The target is a rhodanese-like domain-containing protein from Roseobacteraceae.

Target sequence: MSPTEAHQAAQTGDILLVDIRRPDEWQKTGVPLHALTLDLRMQEFVSELQEARASHNQPIAVICARGVRSAKLSRQLEKAGIGPIFDVSEGMLGSRLGPGWLGHGLPVRKVQ

Starting minibinder sequence: SREEVEELMEYVVENWERLSDRELEEILDEMIRKAMGRDNEELREVARELIRERPKLAPEDLLDLFLMEIMFRQ

In silico complex, binder last:
């Protein structure tokens, strides 16, 4: 899923967009404007993710810094039967696949 | 316990530059035992794979990836 697609779908509530990075990373860049912040290290990560969905079937998109953590997480969630699941593979900072959320100039919010 | 795992993670971050790959593997193996209460060969292989990627990874990112693999095998 591209950053632009993820932004549009999160804005309408069609997906739950989740920034899975650590809090210090959120502080450095901000997070996607319509994203839930949920630290991947949290023991309750999976239960909190499921509770945040608007319905059992709401698609989830995950984003990290450069697509490495989100790619692995999306595969693990699919194996666990949690989905539909999408990976925002460009990440916040960019990867080989493209310039990322920030490189596309997409909106961010500060984390409190 | 989670507290013991977090202590090992702090040690890895604080000592990243001086830890050999073998020492890091031993610490990750101890993290498996502290998290699960037993050995796990699949997670030991994951640790070896992550250590091969070590030059490309920040210590905090390697630990995130490893914790994720532990989380889904509990």
């Amino acid at each position: 899923m591209s950053p632009t697609e993820a932004h549009q779908a999160a804005q309408t509530g069609d997906i739950l967009l989740v920034d899975i990075r650590r809090p210090d990373e959120w502080q450095k860049t901000g997070v996607p404007l319509h994203a839930l912040t949920l630290d991947l290290r949290m023991q309750e990560f999976v239960s909190e993710l499921q509770e945040a969905r608007a319905s059992h079937n709401q698609p989830i998109a995950v984003i990290c810094a450069r697509g490495v953590r989100s790619a692995k997480l999306s595969r693990q969630l699919e194996k666990a039967g949690i989905g539909p699941i999408f990976d925002v593979s460009e990440g916040m900072l960019g990867s080989r696949l493209g310039p990322g959320w920030l490189g596309h100039g997409l909106p961010v919010r500060k984390v409190q | 316990s989670r507290e013991e795992v977090e202590e090992l993670m702090e040690y890895v971050v604080e000592n990243w530059e001086r830890l050999s790959d073998r020492e890091l593997e031993e610490i990750l193996d101890e993290m498996i035992r502290k998290a699960m209460g037993r050995d796990n060969e699949e997670l030991r292989e994951v640790a070896r794979e992550l250590i091969r990627e070590r030059p490309k990874l920040a210590p905090e990112d390697l630990l995130d990836l490893f914790l994720m693999e532990i989380m889904f095998r509990q």

All structures, and all verdicts on whether binding rose, fell or held, were computed rather than measured.

The first variant, D61L + L65I, altered the binder's fourth helix. Asp61 had formed salt bridges with target Arg22 and Arg69, close to target Glu25, while Leu65 had rested against target Val68, Arg69 and Lys72. The pair seemed favorable to predicted binding and became the parent sequence. Leu61 lay against Arg69, and Ile65 touched only Lys72. Relief of repulsion from Glu25 may have helped, but the contacts did not readily explain the gain.

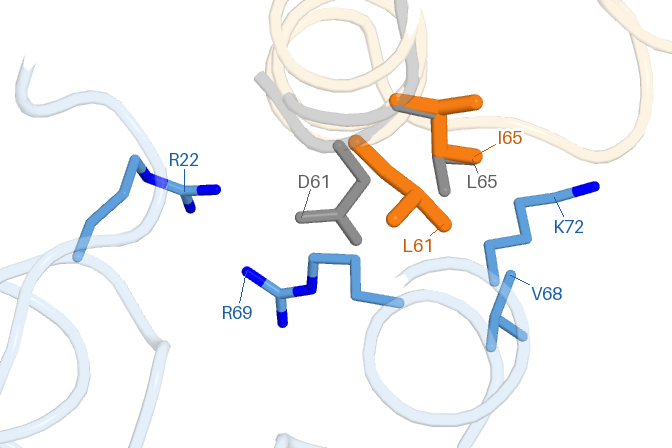
D61L + L65I near target Arg22, Val68, Arg69 and Lys72, with old side chains gray, new ones orange and target residues blue. These views use one predicted model apiece and draw its polar contacts as dashes; the text follows the consensus of the predictions, so the two can differ.

M9E + V13M + K34R changed the first two helices, where only Met9 had grazed the target, at Arg41. With these substitutions, the binder was predicted to bind far less tightly. Glu9 formed a salt bridge with Arg41, but binder Arg2 and Glu60 lost their hydrogen bonds to that residue, and Arg2 left target Gln43. The new bridge may have disturbed its neighbors.

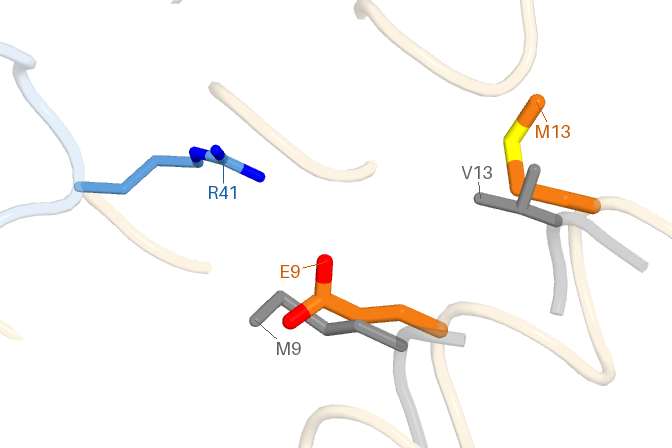
M9E + V13M with target Arg41.

M68T + M71L + F72T replaced three hydrophobic residues of the fourth helix. Met68 had contacted target Leu40, Lys72 and Leu73, Met71 had met Phe45, and Phe72 had covered Val46, Leu73, Gln76 and Leu77. After the change, the binder likely bound much more loosely, and no reliable complex emerged. The small threonines probably could not fill this greasy patch.

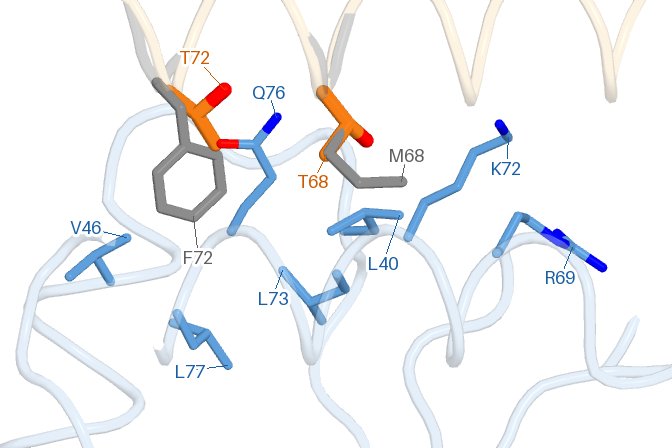
M68T + F72T on the parent's pose, near target Leu40, Val46, Leu73 and Leu77.

In the same helix, L67Y + F72Y put tyrosines where Leu67 had leaned on target Arg41 and Phe72 on the hydrophobic patch. The thing to know about this pair is that it greatly weakened the modelled interaction. The binder's placement became uncertain, perhaps from crowding at position 67 or a poorly accommodated hydroxyl at 72.

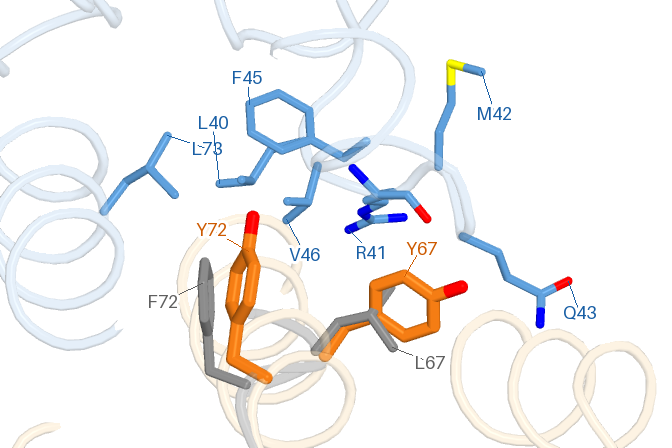
L67Y + F72Y on the parent's pose, near target Arg41, Phe45, Val46 and Leu73.

L61F + I65L + M71R changed the residues touching target Arg69, Lys72 and Phe45, respectively. In the parent sequence, the combination seemed strongly unfavorable to predicted binding, and gave no dependable pose. Leu65 had been tolerated at the start, so suspicion fell on the bulky Phe61 or on Arg71, which brought charge to an aromatic contact.

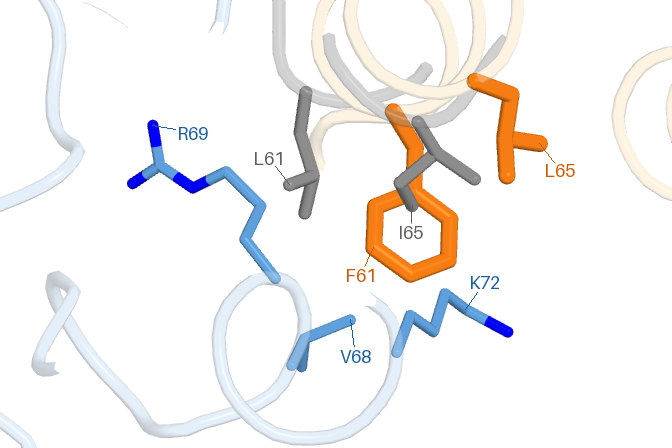
L61F + I65L on the parent's pose, near target Val68, Arg69 and Lys72.

R2W + E60D involved two binder residues hydrogen-bonded to target Arg41. Arg2, in the first helix, had also touched Gln43, and Glu60, in the fourth, had touched Arg22. With both replaced, the binder was expected to bind far less tightly, and its position was unresolved. Tryptophan may have been too bulky, or aspartate too short.

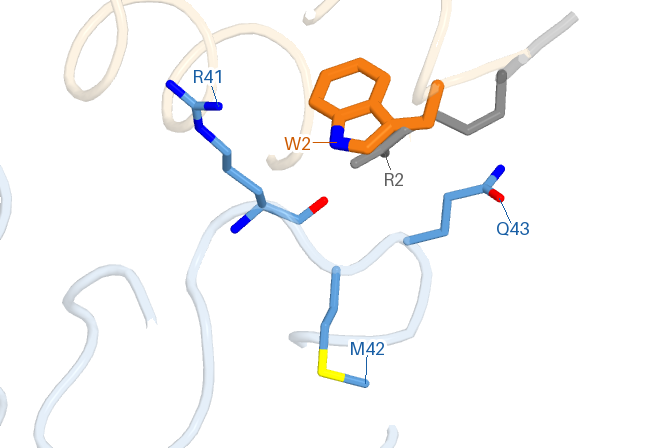
R2W on the parent's pose, near target Arg41, Met42 and Gln43.

V13M + L61D changed Val13, which had no steady target contact, and Leu61, which had lain against target Arg69. After these substitutions, the binder likely bound tighter in the model, and the variant became the parent sequence. Asp61 regained its salt bridges with Arg22 and Arg69. Binder Met9 and Asp64 settled against target Arg41, and binder Glu53 paired with target Lys72. Restored charge pairing was a plausible cause, although Met13 could have helped indirectly.

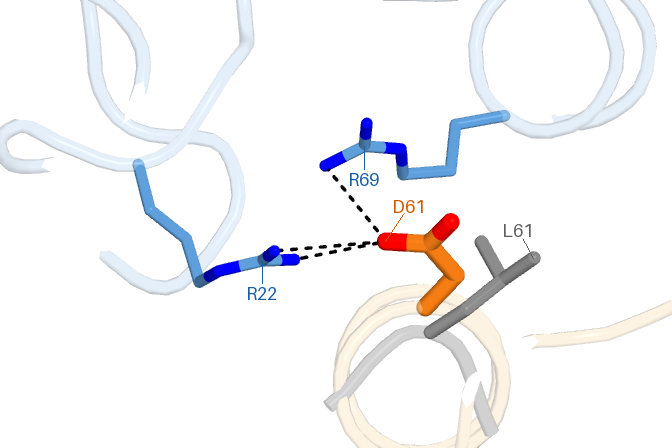
L61D with target Arg22 and Arg69.

D64T + R73I altered the fourth helix, where Asp64 had bridged target Arg22, Arg41 and Arg69, and Arg73 had sat near the similarly charged target Lys79. The pair greatly weakened the predicted interaction. Thr64 touched Leu40 and Arg69 without any salt bridge, Ile73 made no steady contact, and binder Arg2 and Met9 lost their hold. Losing the acid amid three arginines probably outweighed any relief of repulsion.

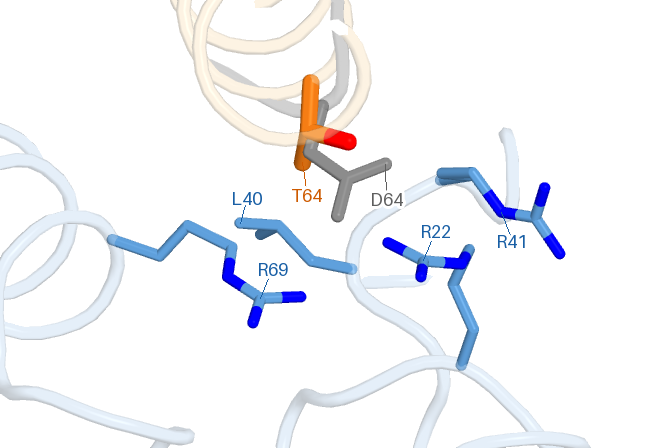
D64T with target Arg22, Leu40, Arg41 and Arg69.

E60F + D64E + F72Y combined changes at Glu60, beside target Arg22 and Arg41, at Asp64 in the arginine cluster, and at Phe72 on the hydrophobic patch. The set seemed highly unfavorable to computed binding, leaving no credible complex. Glu64 preserved the charge, but its extra length may have misplaced the carboxylate, and either aromatic substitution could also have been responsible.

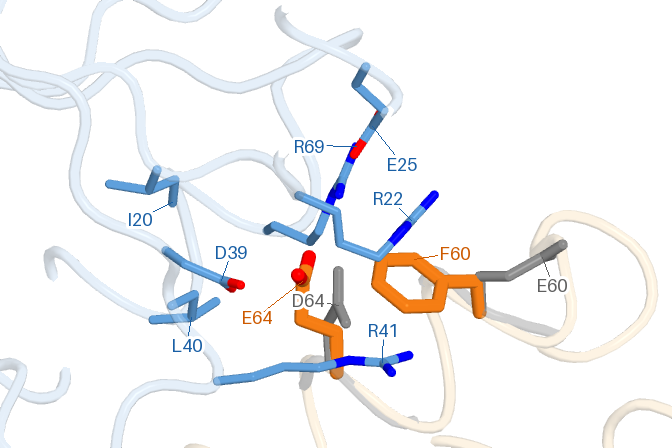
E60F + D64E on the parent's pose, near target Arg22, Arg41 and Arg69.

R2K + D61R replaced Arg2, which had held the backbone of target Arg41, and Asp61, partner of target Arg22 and Arg69. With this pair, the binder appeared to bind far less tightly in the prediction, which found no settled pose. An arginine facing two target arginines would be expected to repel them.

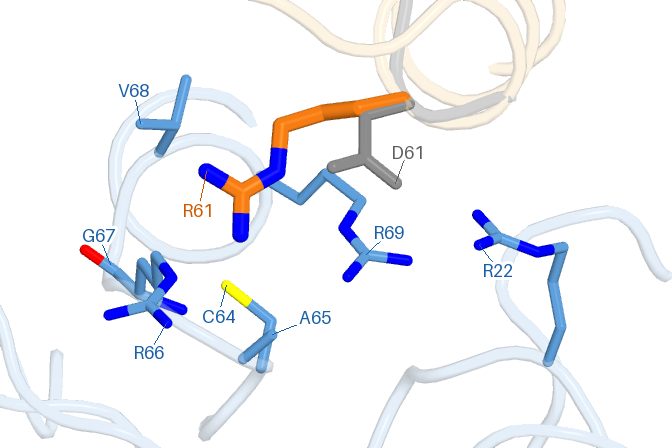
D61R on the parent's pose, near target Arg22, Val68 and Arg69.

D64S + M68E changed the acid among the target's arginines and the methionine lying on target Leu40, Lys72, Leu73 and Gln76. Afterward, the binder likely bound much more loosely, with no trustworthy placement. Serine could not form salt bridges, and glutamate would have pressed a charge against two leucines.

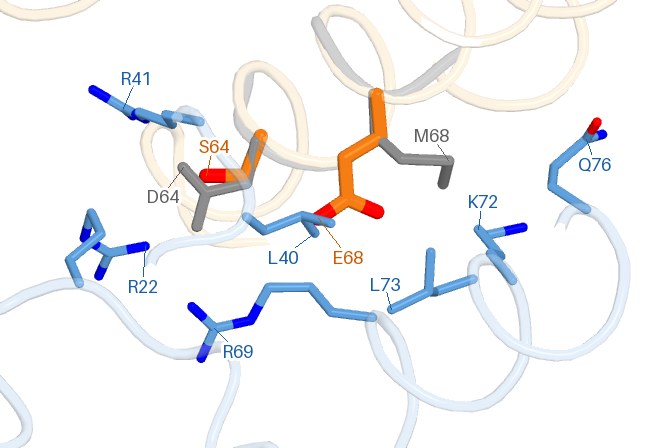
D64S + M68E on the parent's pose, near target Arg22, Leu40, Arg41, Arg69 and Leu73.

R2S + M9E + L62I replaced Arg2, which had contacted target Arg41 and Gln43, Met9, which had lain on Arg41, and Leu62, a fourth-helix residue with no steady target contact. Together they strengthened the predicted interaction and were carried forward as the parent sequence. Ser2 and Ile62 made no lasting contact, but Glu9 bridged both target Arg22 and Arg41. Binder Leu57 and Asp61 gained contact with target Val68, while the Asp61 and Glu53 bridges to target Arg22 and Lys72, respectively, were lost, as was Glu60's hydrogen bond. M9E had earlier appeared in a much poorer variant, so its value probably depended on context, perhaps on removing the binder's Arg2 from the same site.

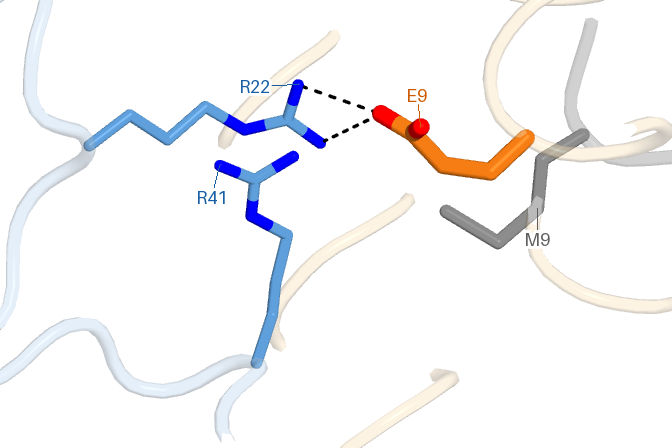
M9E with target Arg22 and Arg41.

E60W + F72Y changed Glu60, which had touched target Arg22 near the acidic Asp24, and Phe72, then on target Val46, Leu73 and Gln76. The pair seemed strongly unfavorable to predicted binding, and no convincing complex formed. Tryptophan may have crowded Arg22. Tyr72 again accompanied a large loss, though it was never tested alone.

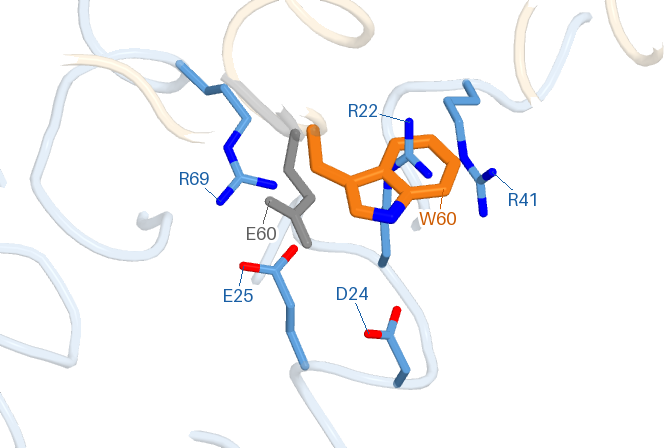
E60W on the parent's pose, near target Arg22, Asp24 and Glu25.

E53G + D64E + F72R altered Glu53, by then free of steady contacts in the third helix, along with Asp64, bridging target Arg22 and Arg69, and Phe72 on the hydrophobic patch. With these, the binder was predicted to bind far less tightly and could not be placed reliably. Glycine may have loosened its helix, Glu64 may have overreached, and Arg72 seemed ill-suited to nonpolar partners.

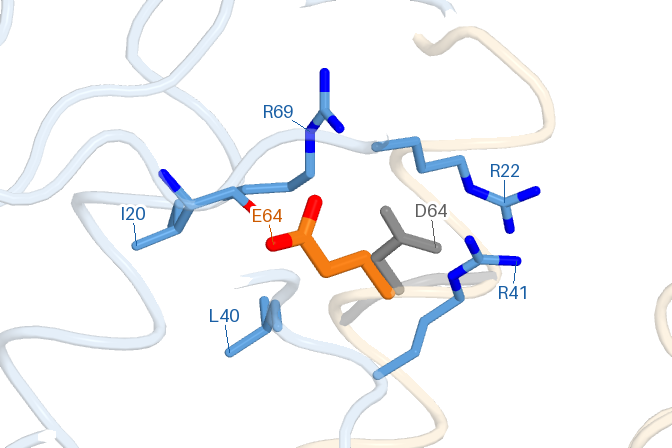
D64E on the parent's pose, near target Arg22, Arg41 and Arg69.

E9M + M68Q replaced Glu9, paired with target Arg22 and Arg41, and Met68, seated on target Leu40 and Leu73. After this change, the binder likely bound much more loosely, and its pose was indeterminate. Met9 had served in earlier parents, which suggested that the polar Gln68 was at least partly responsible.

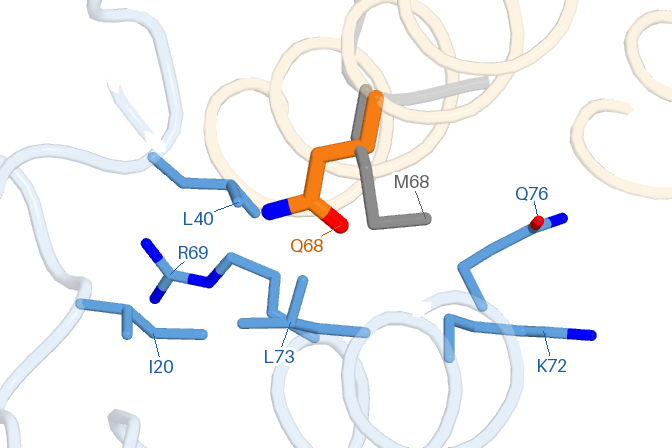
M68Q on the parent's pose, near target Leu40, Lys72, Leu73 and Gln76.

D61N + I65Q + E69K ran along the fourth helix. Asp61 had bridged target Arg69, Ile65 had touched target Val68, Arg69 and Lys72, and Glu69 had hydrogen-bonded to target Gln76. The trio greatly weakened the modelled interaction and yielded no firm pose. Removing two acids and adding a lysine probably suited this basic surface poorly.

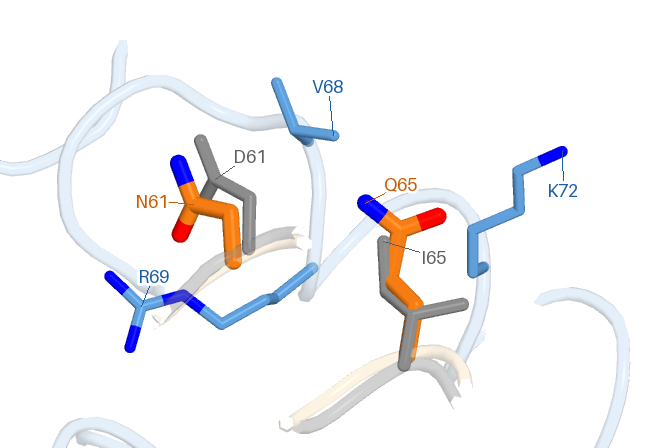
D61N + I65Q on the parent's pose, near target Val68, Arg69 and Lys72.

I65Q + E69Q + M71G changed the same Ile65 and Glu69, plus Met71, which had rested on target Phe45. The combination seemed very unfavorable to predicted binding, again without a reliable complex. Glutamine could still form hydrogen bonds, but the lost charge, reduced nonpolar packing and a helix-weakening glycine might all have contributed.

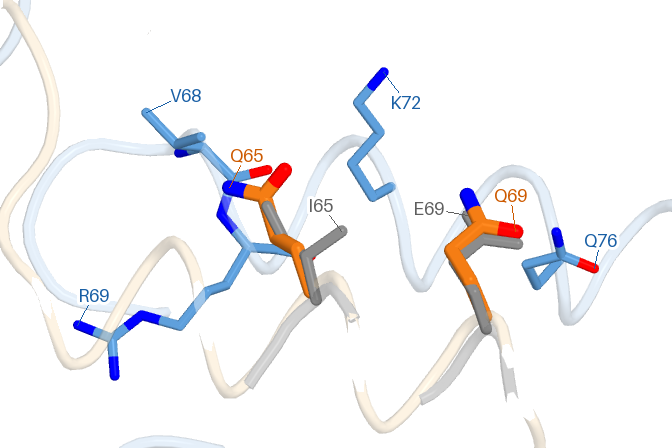
I65Q + E69Q on the parent's pose, near target Val68, Arg69, Lys72 and Gln76.

E9K + E69L replaced the binder's Glu9, bridging target Arg22 and Arg41, and Glu69, hydrogen-bonded to target Gln76. With this pair, the binder was expected to bind far less tightly. Lys9 made no steady contact, and Leu69 touched Gln76 without the hydrogen bond. The pose shifted, bringing binder Glu42 to target Lys79, and binder Glu49 and Leu50 to target Lys72. Charge reversal beside the arginines plausibly drove the shift.

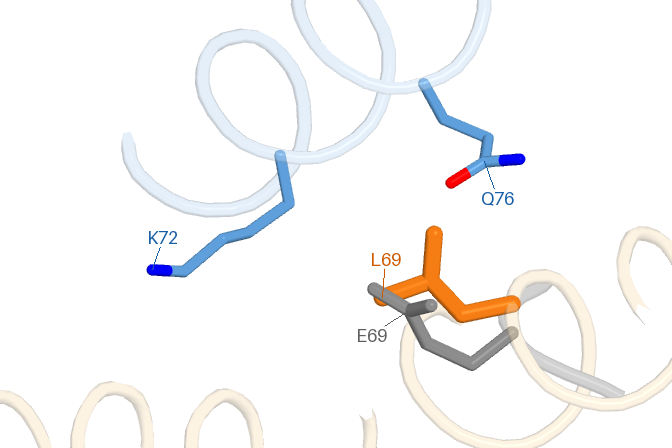
E69L with target Lys72 and Gln76.

The best design carried R2S + M9E + V13M + L62I + L65I. It had a confidently modelled interface and was predicted to bind far better than the start.

Final sequence: SSEEVEELEEYVMENWERLSDRELEEILDEMIRKAMGRDNEELREVARELIRERPKLAPEDILDIFLMEIMFRQ

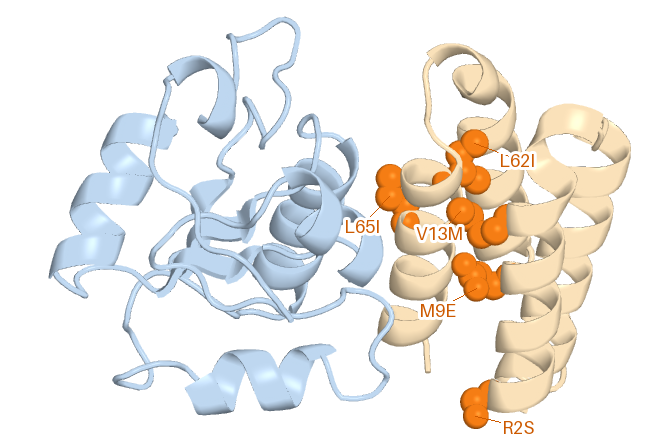
The final complex, with the target pale blue, the binder pale orange and side chains that differ from the start as orange spheres.

The predictions favored a binder that met two neighboring target surfaces, chiefly through its fourth helix. Target Arg22, Arg41 and Arg69 called for acids, above all binder Asp64, supported by Asp61 and, in the right context, Glu9. Target Leu40, Phe45, Val46 and Leu73 called for large nonpolar side chains, supplied by binder Met68, Met71 and Phe72. Around these, binder Ile65 covered target Val68, binder Glu60 and Leu67 lay against the arginines, and binder Glu69 hydrogen-bonded to target Gln76.

The predictions disfavored positive charge at binder positions 9 and 61, any tested replacement of Asp64, bulky aromatics at 60, and small or polar residues at 68, 71 and 72, including tyrosine at 72. Because every variant combined substitutions, these preferences remained inferences from recurring patterns.